# Reshaping a nanobody against a hemerythrin-like protein

The surface this nanobody covers is a stretch of helices on a hemerythrin-like domain-containing protein from Arhodomonas sp. KWT. Leucines and valines form a nonpolar patch there, bordered by histidines, arginines and many acidic side chains. Nothing here was made or assayed, so all structures and binding effects are computed predictions.

Target: MGFLHQLREEQAAIRERLDALERGLAAFHAADHPDARALHDDTLALVQALLPHHVHETQALARCLAAHEGNGRAEALRRAAERVLECGQALLEQLEDIEEDIVIPRDRLPTLGERFITVTREQLRREEQELLDAAEDTLSAGEWRRLAKSHTGATADRG

Starting nanobody: QVQLVESGGGLAKPGGSLRLSCVATGTDLILLSAGWYRQAPGKDRELVAEISPFDRINYADSVKGRFTISRDDAKNAVYLQMSDLKSEDTAVYYCNIREDFILSRRLPRIDYWGQGTRVTVSS

Computed backbone of the complex, before any changes:
């Protein structure tokens, strides 16, 4: 399946970026002269990838499954995706504050970083272990074709 | 650069139906919140319906059960299906798009409006 292959590639790329972000947060905390710009840029790129990943891939797939099982999975994935984006936004705000020399509590950045990474990893686990398995077991070839047809490069210009 | 083109307005009788369309160019609607607002003469502009990229939908109480918002990502469009129209629905209807989350205060804000399409409901 082309759609599934692309979704799995996106999940793998997001996992690699989360691992790098986790290492970057640890290095920032240990550094004598920490540089929030690199963390900010990495975090922003990751959050910008997560929104279309969810909207174009996971939510679209869950809506197709809703014809077979109802809307519960789609609603749960939506709420989880919103939580991930909220956590990412909070982390970005703190990194921007640091770059602007706004004083913050010492443990705030590590706490926000851990929260964002944790909720995002859990989202990916649910996609991989729950959503994809259900879709492979349930969706028809026609449904897969419609998903592939309606899906356009989520990170590319549609025009 | 970004343009929103509304269409589908016009004259309808009470109890009738109209379908408004808003087609966007210069931006991709799929990642944005989109909505319909209306303004009757002498009144403030008010929300009618909105839909988020996560498919969260809000309706004004006055239109619940009569109007349906939807979008077509392939056509980069958002629609308002209006049924059981009433004289108090008479207004200019505006399409709006905006970001759902402000991910970074360093990114340009998205908040664009169409020019409006008139809906008149009368005998």
């Amino acid at each position: 399946m082309g759609f599934l292959h692309q979704l799995r590639e996106e999940q793998a790329a997001i996992r690699e970026r989360l691992d790098a972000l986790e290492r970057g947060l640890a290095a920032f905390h240990a550094a004598d002269h920490p540089d929030a710009r690199a963390l900010h840029d990495d975090t922003l790129a990751l959050v910008q990838a997560l929104l279309p990943h969810h909207v174009h891939e996971t939510q679209a797939l869950a809506r197709c499954l809703a014809a077979h099982e109802g809307n519960g999975r789609a609603e749960a994935l939506r709420r989880a995706a919103e939580r991930v984006l909220e956590c990412g936004q909070a982390l970005l705000e703190q990194l921007e504050d640091i770059e602007e020399d706004i004083v913050i509590p010492r443990d705030r950045l590590p706490t926000l970083g851990e929260r964002f990474i944790t909720v995002t990893r859990e989202q990916l686990r649910r996609e991989e272990q729950e959503l994809l398995d259900a879709a492979e077991d349930t969706l028809s070839a026609g449904e897969w074709r419609r998903l592939a047809k309606s899906h356009t490069g989520a990170t590319a210009d549609r025009g | 650069q970004v343009q929103l083109v509304e269409s589908g307005g016009g004259l309808a009788k009470p109890g009738g139906s109209l379908r408004l369309s808003c087609v966007a160019t210069g931006t991709d609607l799929i990642l944005l919140s989109a909505g319909w607002y209306r303004q009757a003469p002498g009144k403030d502009r008010e929300l009618v319906a909105e839909i988020s990229p996560f498919d969260r939908i809000n309706y004004a109480d006055s239109v619940k059960g009569r109007f349906t918002i939807s979008r077509d990502d392939a056509k980069n469009a958002v629609y308002l299906q209006m049924s059981d129209l009433k004289s108090e629905d008479t207004a200019v209807y505006y399409c709006n798009i905006r970001e759902d989350f402000i991910l970074s205060r360093r990114l340009p804000r998205i908040d664009y409006w169409g020019q409006g399409t008139r809906v008149t409901v009368s005998s």

Residues are numbered sequentially along each chain, without an antibody numbering scheme, and every replacement is in the binder. Initially, CDR1 rests on target L51, P52, V55 and H56, CDR2 lies around target R78 and E82, and CDR3 reaches across target L85 toward E96. The starting design is the first running best.

Step 1. With F54Y, R56W, F101I and L107I together, predicted affinity decreases. In CDR2, F54 nestles among target L51, H54, R78, A81, E82 and L85, whereas Y54 meets only V55 and R78. W56 trades a salt bridge with target E82 for packing against E75 and R78. In CDR3, I101 keeps target L85 but loses E82 and E86, while I107 settles against L44. The disturbed CDR2 contacts are a plausible cause, though no replacement is isolated.

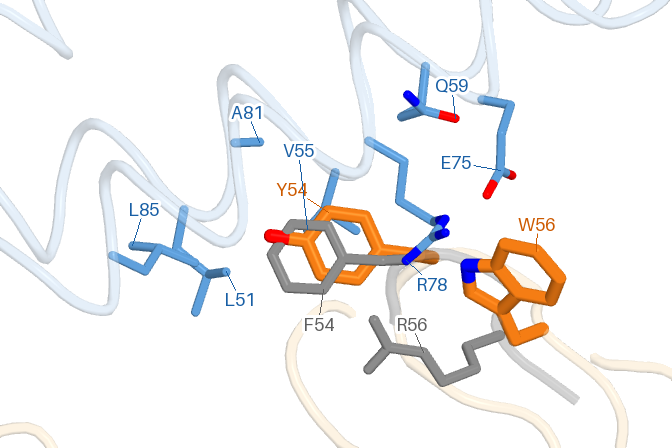
F54Y and R56W near target V55, E75 and R78, with old side chains gray, new ones orange and target residues blue. Dashes in these pictures mark polar contacts in a single prediction; the text counts only contacts that most of the models share.

Step 2. The replacements F54L, S104G, R105Y and R106K bring a large decrease in predicted affinity. No reliable binding pose emerges, so only the old contacts offer clues. Besides shrinking F54, the set removes the S104 hydroxyl that bonds to target E96 and the R105 charge that pairs with target E96, D97 and E100.

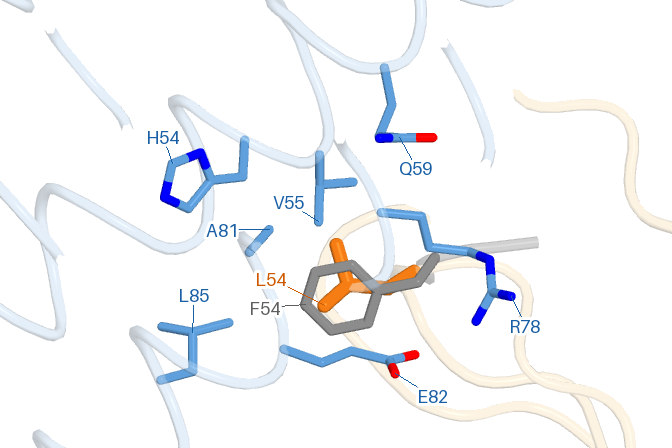
F54L beside target H54, R78, A81 and L85.

Step 3. E99I, in the binder's CDR3, sharply decreases predicted affinity. The variant cannot be placed with confidence, yet binder E99 has no lasting contact with the target. Contacts therefore do not explain the result, though the glutamate may help shape the loop.

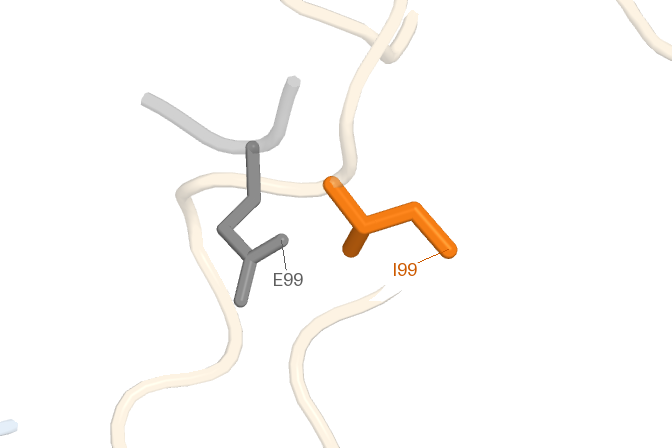
Binder E99I, with no target residue close enough to draw.

Step 4. Combining I30Y, L31Q, R56D and R106N decreases predicted affinity greatly. The pose becomes uncertain. Previously, I30 leans on target H56, L31 covers L51, P52 and V55, and the arginines pair with target E82 and E99. A polar amide on the nonpolar patch and an aspartate near a glutamate could both be costly.

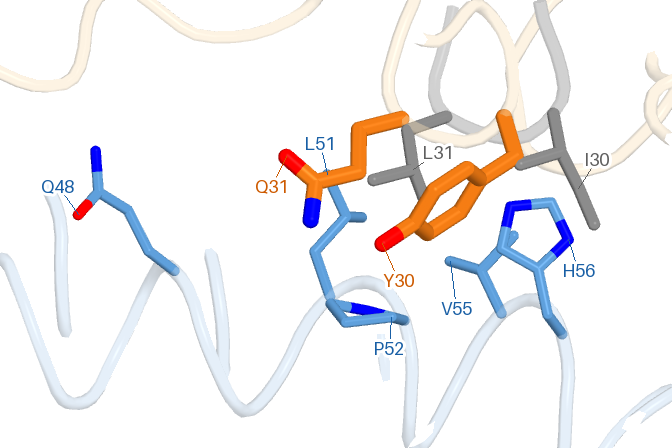
L31Q and I30Y by target L51, P52, V55 and H56.

Step 5. After I102T and S104N, predicted affinity decreases steeply. I102 had bonded to target Q89 through its backbone, and S104 to target E96. Both new residues can form hydrogen bonds, so the trouble may be geometry, but there is no dependable pose to inspect.

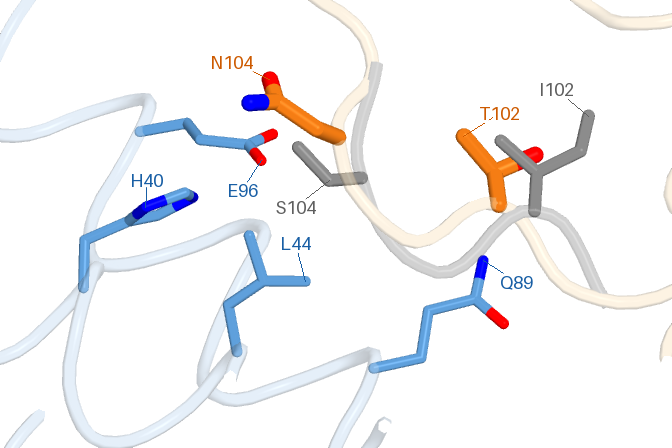
S104N and I102T near target Q89 and E96.

Step 6. F101N alone produces a large decrease in predicted affinity. The phenyl ring lies across target E82, L85 and E86, and without it no convincing pose forms. A small, polar asparagine probably covers the leucine and the glutamates' carbon stems poorly.

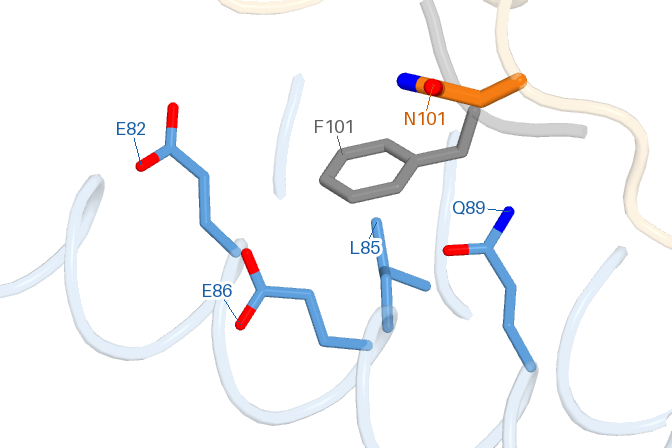
F101N beside target E82, L85 and E86.

Step 7. Pairing D28W with F54A decreases predicted affinity. W28 gains packing on target P52, V55 and H56, where D28 had no regular partner, but A54 keeps none of the phenylalanine's contacts. The binder shifts, gaining some CDR3 packing on target Q89 and L92 while losing the salt bridge from R56 to target E82 and the backbone bond to Q89. The added packing apparently cannot make up for these losses.

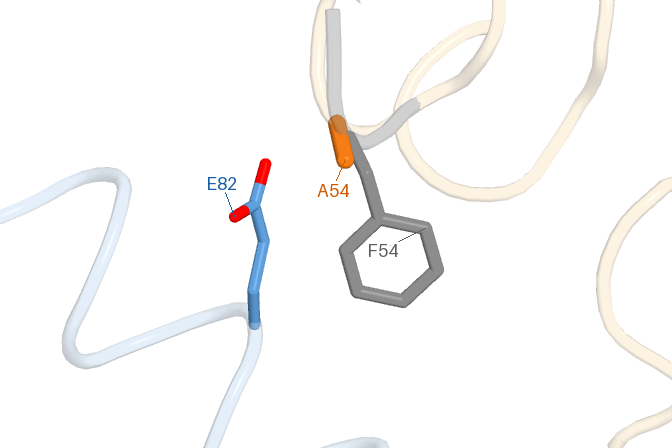
F54A near target E82, with the old binder laid onto the new pose.

Step 8. With F101I and I102P, predicted affinity increases. I101 stays on target L85 and E86 and exchanges E82 for Q89. P102 gives up the backbone bond to Q89 and merely grazes it. Further along, R105 adds hydrogen bonds involving the backbone at target E96, and L107 packs against target L44. Proline may stiffen the loop in a useful shape, though neither replacement can take sole credit. Both enter the running best.

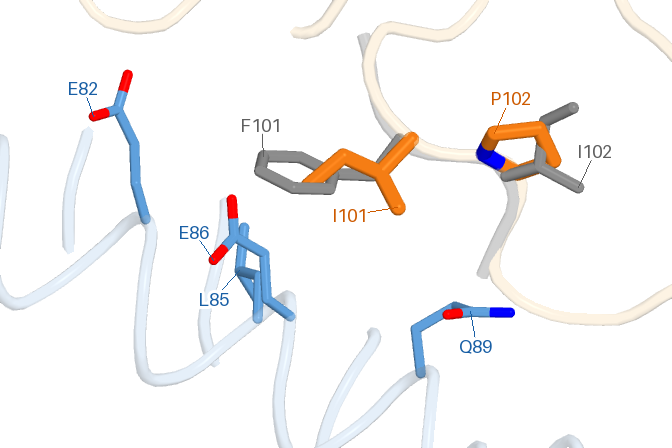
F101I and I102P beside target L85, E86 and Q89.

Step 9. I101Y decreases predicted affinity by a wide margin. Tyrosine retains target L85 and E86 but loses the packing on Q89. Other contacts appear, including a backbone bond from P102 to target Q89, so the size of the drop is hard to explain. The ring may fit this version of the loop poorly.

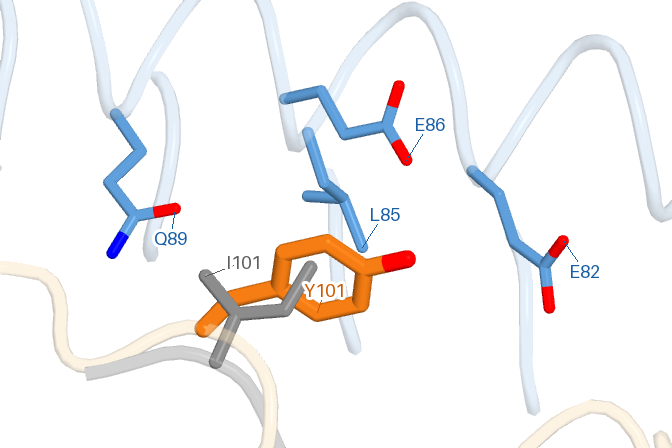
I101Y against target E82, L85, E86 and Q89.

Step 10. For L103R, the decrease in predicted affinity is large. Leucine packs against target V47, whereas arginine offers only a backbone bond to Q89. P102 takes over V47, but L107 leaves target L44. In this setting, the lost nonpolar packing seems to outweigh the new bond.

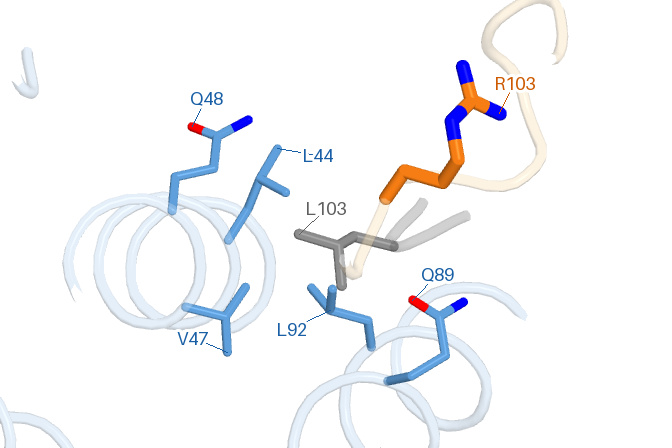
L103R near target V47, Q89 and L92.

Step 11. Trimming the same residue with L103A decreases predicted affinity, though less severely. A103 likewise trades target V47 for a backbone bond to Q89, and P102 moves onto L44 and V47. Meanwhile I101 loses target Q89, and R105 and R106 loosen their hold on target E96. Leucine may help seat this loop as a whole.

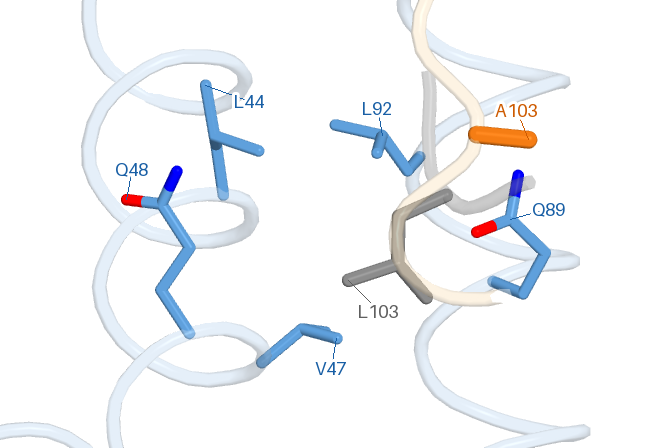
L103A near target V47, Q89 and L92.

Step 12. I30S, in CDR1, increases predicted affinity. In the running best, I30 packs against target V55; serine instead hydrogen-bonds to H56, and binder D28 now bonds to that histidine too. A small polar side chain seems to suit this edge of the nonpolar patch. S30 is carried forward.

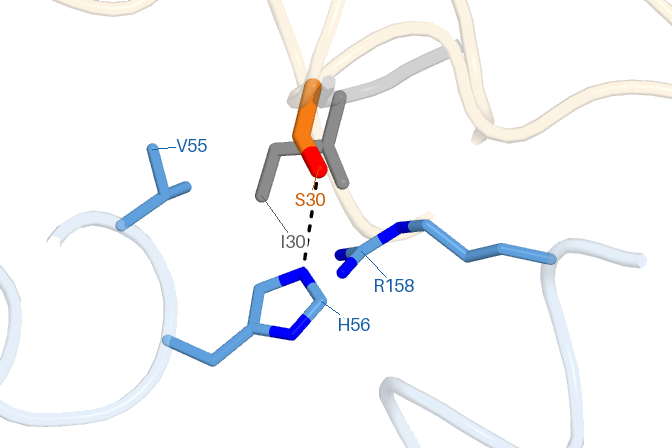
I30S beside target V55 and H56.

Step 13. Under G26D, S30R, L103V and S104I, predicted affinity decreases drastically. The variant has no trustworthy pose. G26 had no stable target contact, but the set removes the serine hydroxyls that bond to target H56 and E96 and shortens the leucine on V47. Any of these changes could contribute.

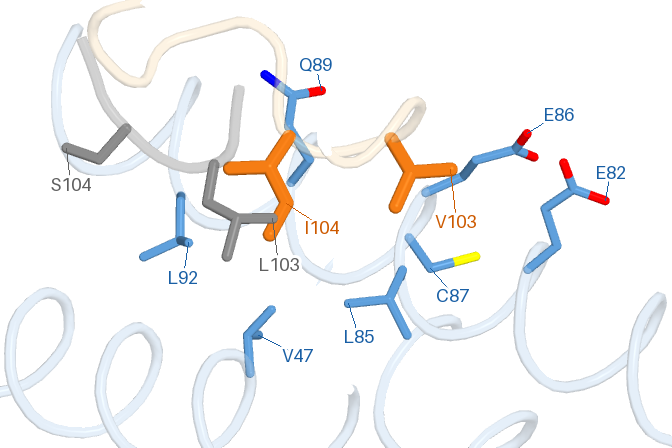
L103V and S104I near target V47, Q89 and L92, with the variant laid onto the earlier design's pose.

Step 14. I101E causes a steep decrease in predicted affinity. Isoleucine's packing on target L85, E86 and Q89 gives way to an uncertain pose. A carboxylate probably covers L85 badly and is repelled by target E82 and E86.

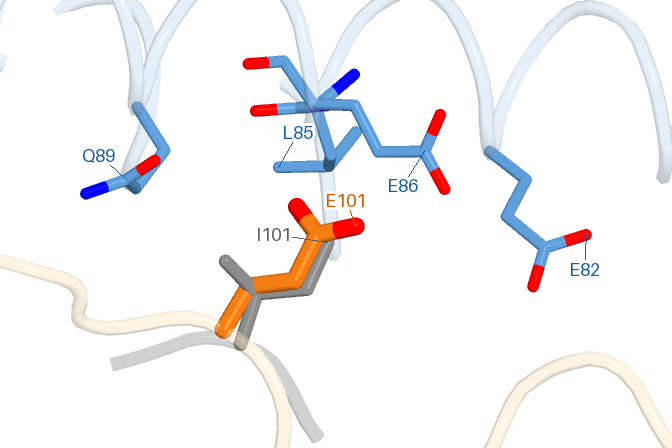
I101E near target E82, L85 and E86, with the variant laid onto the earlier design's pose.

Step 15. With R105Y alone, predicted affinity decreases substantially. Tyrosine packs on target H40 and E96, bonds to E96 through its backbone and hydrogen-bonds to target E99. R106 also moves its packing from E96 to H40. Here these contacts apparently fail to replace arginine's salt bridges with target E96, D97 and E100.

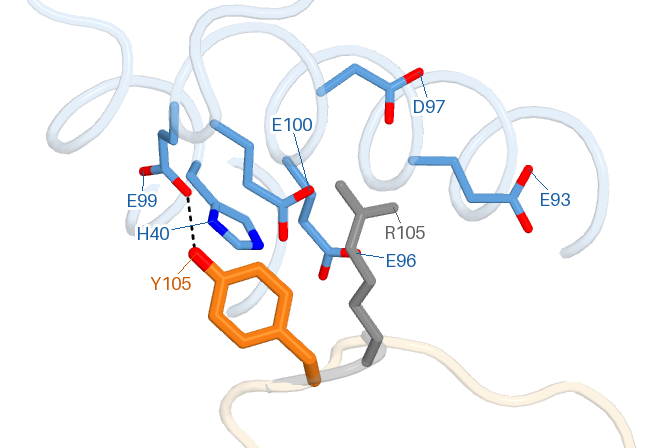
R105Y among target H40, E96, D97, E99 and E100.

Step 16. S30N and L31F together yield a large decrease in predicted affinity. N30 still bonds to target H56 and also packs against it, but binder D28 loses its bond there. F31 keeps target L51 and P52 while losing V55 and H56, which suggests that the rigid ring fits the patch less well than leucine.

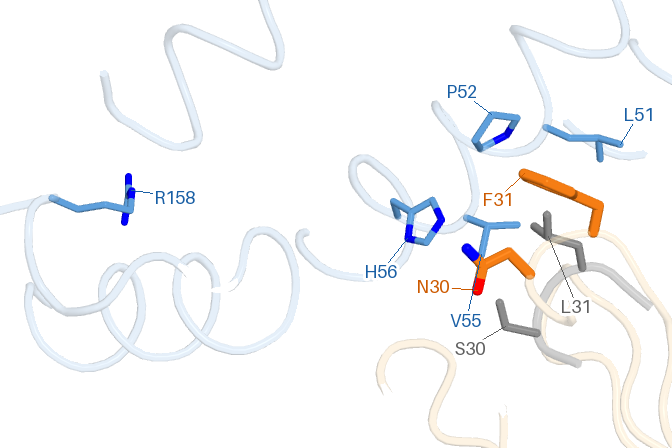
L31F and S30N by target L51, P52, V55 and H56.

Step 17. When D100S, I101Y, L103R and R105Y come together, predicted affinity increases. S100 brushes target L51 and removes a negative charge near target E82. The pose shifts, and P102 packs against target L44, V47 and Q48. Y101 now retains Q89 along with L85 and E86, and R103 adds packing on Q89 to its backbone bond. Y105 again trades salt bridges for target H40, E96 and E99. The last three replacements each lowered predicted affinity alone, so relief of repulsion may allow a seating that suits them, but D100S is never isolated. All four are kept.

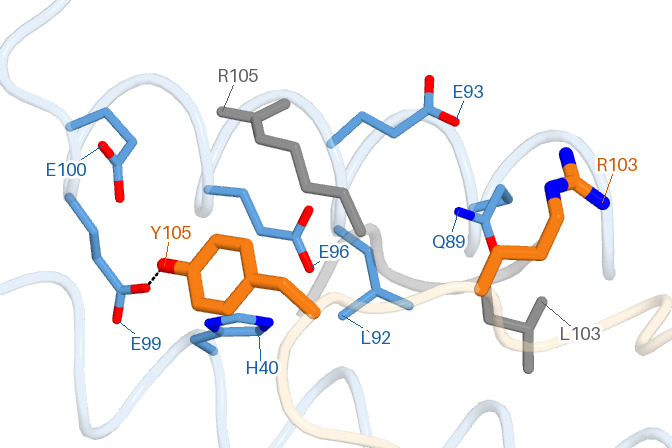
R105Y and L103R near target H40, Q89, E96 and E99.

The design from step 17 is the overall best, with a confidently modelled interface and predicted affinity far above the start. It carries I30S, D100S, F101Y, I102P, L103R and R105Y.

Final nanobody: QVQLVESGGGLAKPGGSLRLSCVATGTDLSLLSAGWYRQAPGKDRELVAEISPFDRINYADSVKGRFTISRDDAKNAVYLQMSDLKSEDTAVYYCNIRESYPRSYRLPRIDYWGQGTRVTVSS

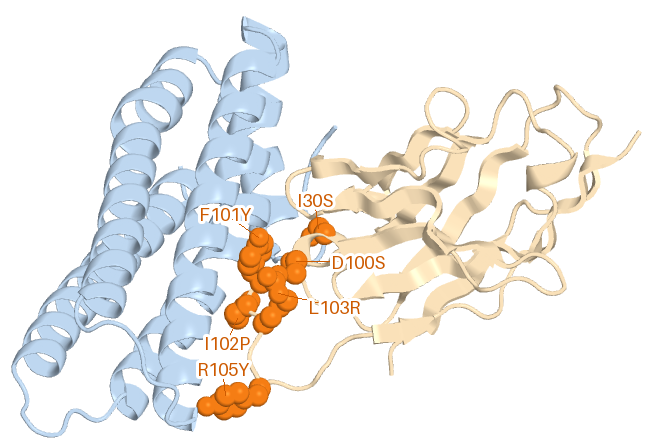
The whole final complex, with the target pale blue, the binder pale orange and side chains that differ from the start as orange spheres.

On this target, the predictions favor nonpolar packing bordered by matched polar contacts. Binder L31 covers target L51, P52 and V55, while D28 and a small, polar S30 bond to H56. F54 fills the site between target L51 and L85, flanked by D55, which pairs with target R63 and R78, and R56, which pairs with E82.

In CDR3, the predictions favor a sizeable, largely nonpolar side chain at 101 over target L85, proline at 102, serine at 104 for target E96, and arginine at 106 for target D41 and E99. Positions 101, 103 and 105 depend on context: isoleucine, leucine and arginine suit the earlier pose, whereas tyrosine, arginine and tyrosine are favored only as a group with S100. The predictions argue against asparagine or glutamate at 101 and isoleucine at binder 99 and, less directly, against replacing L31, F54 or S104.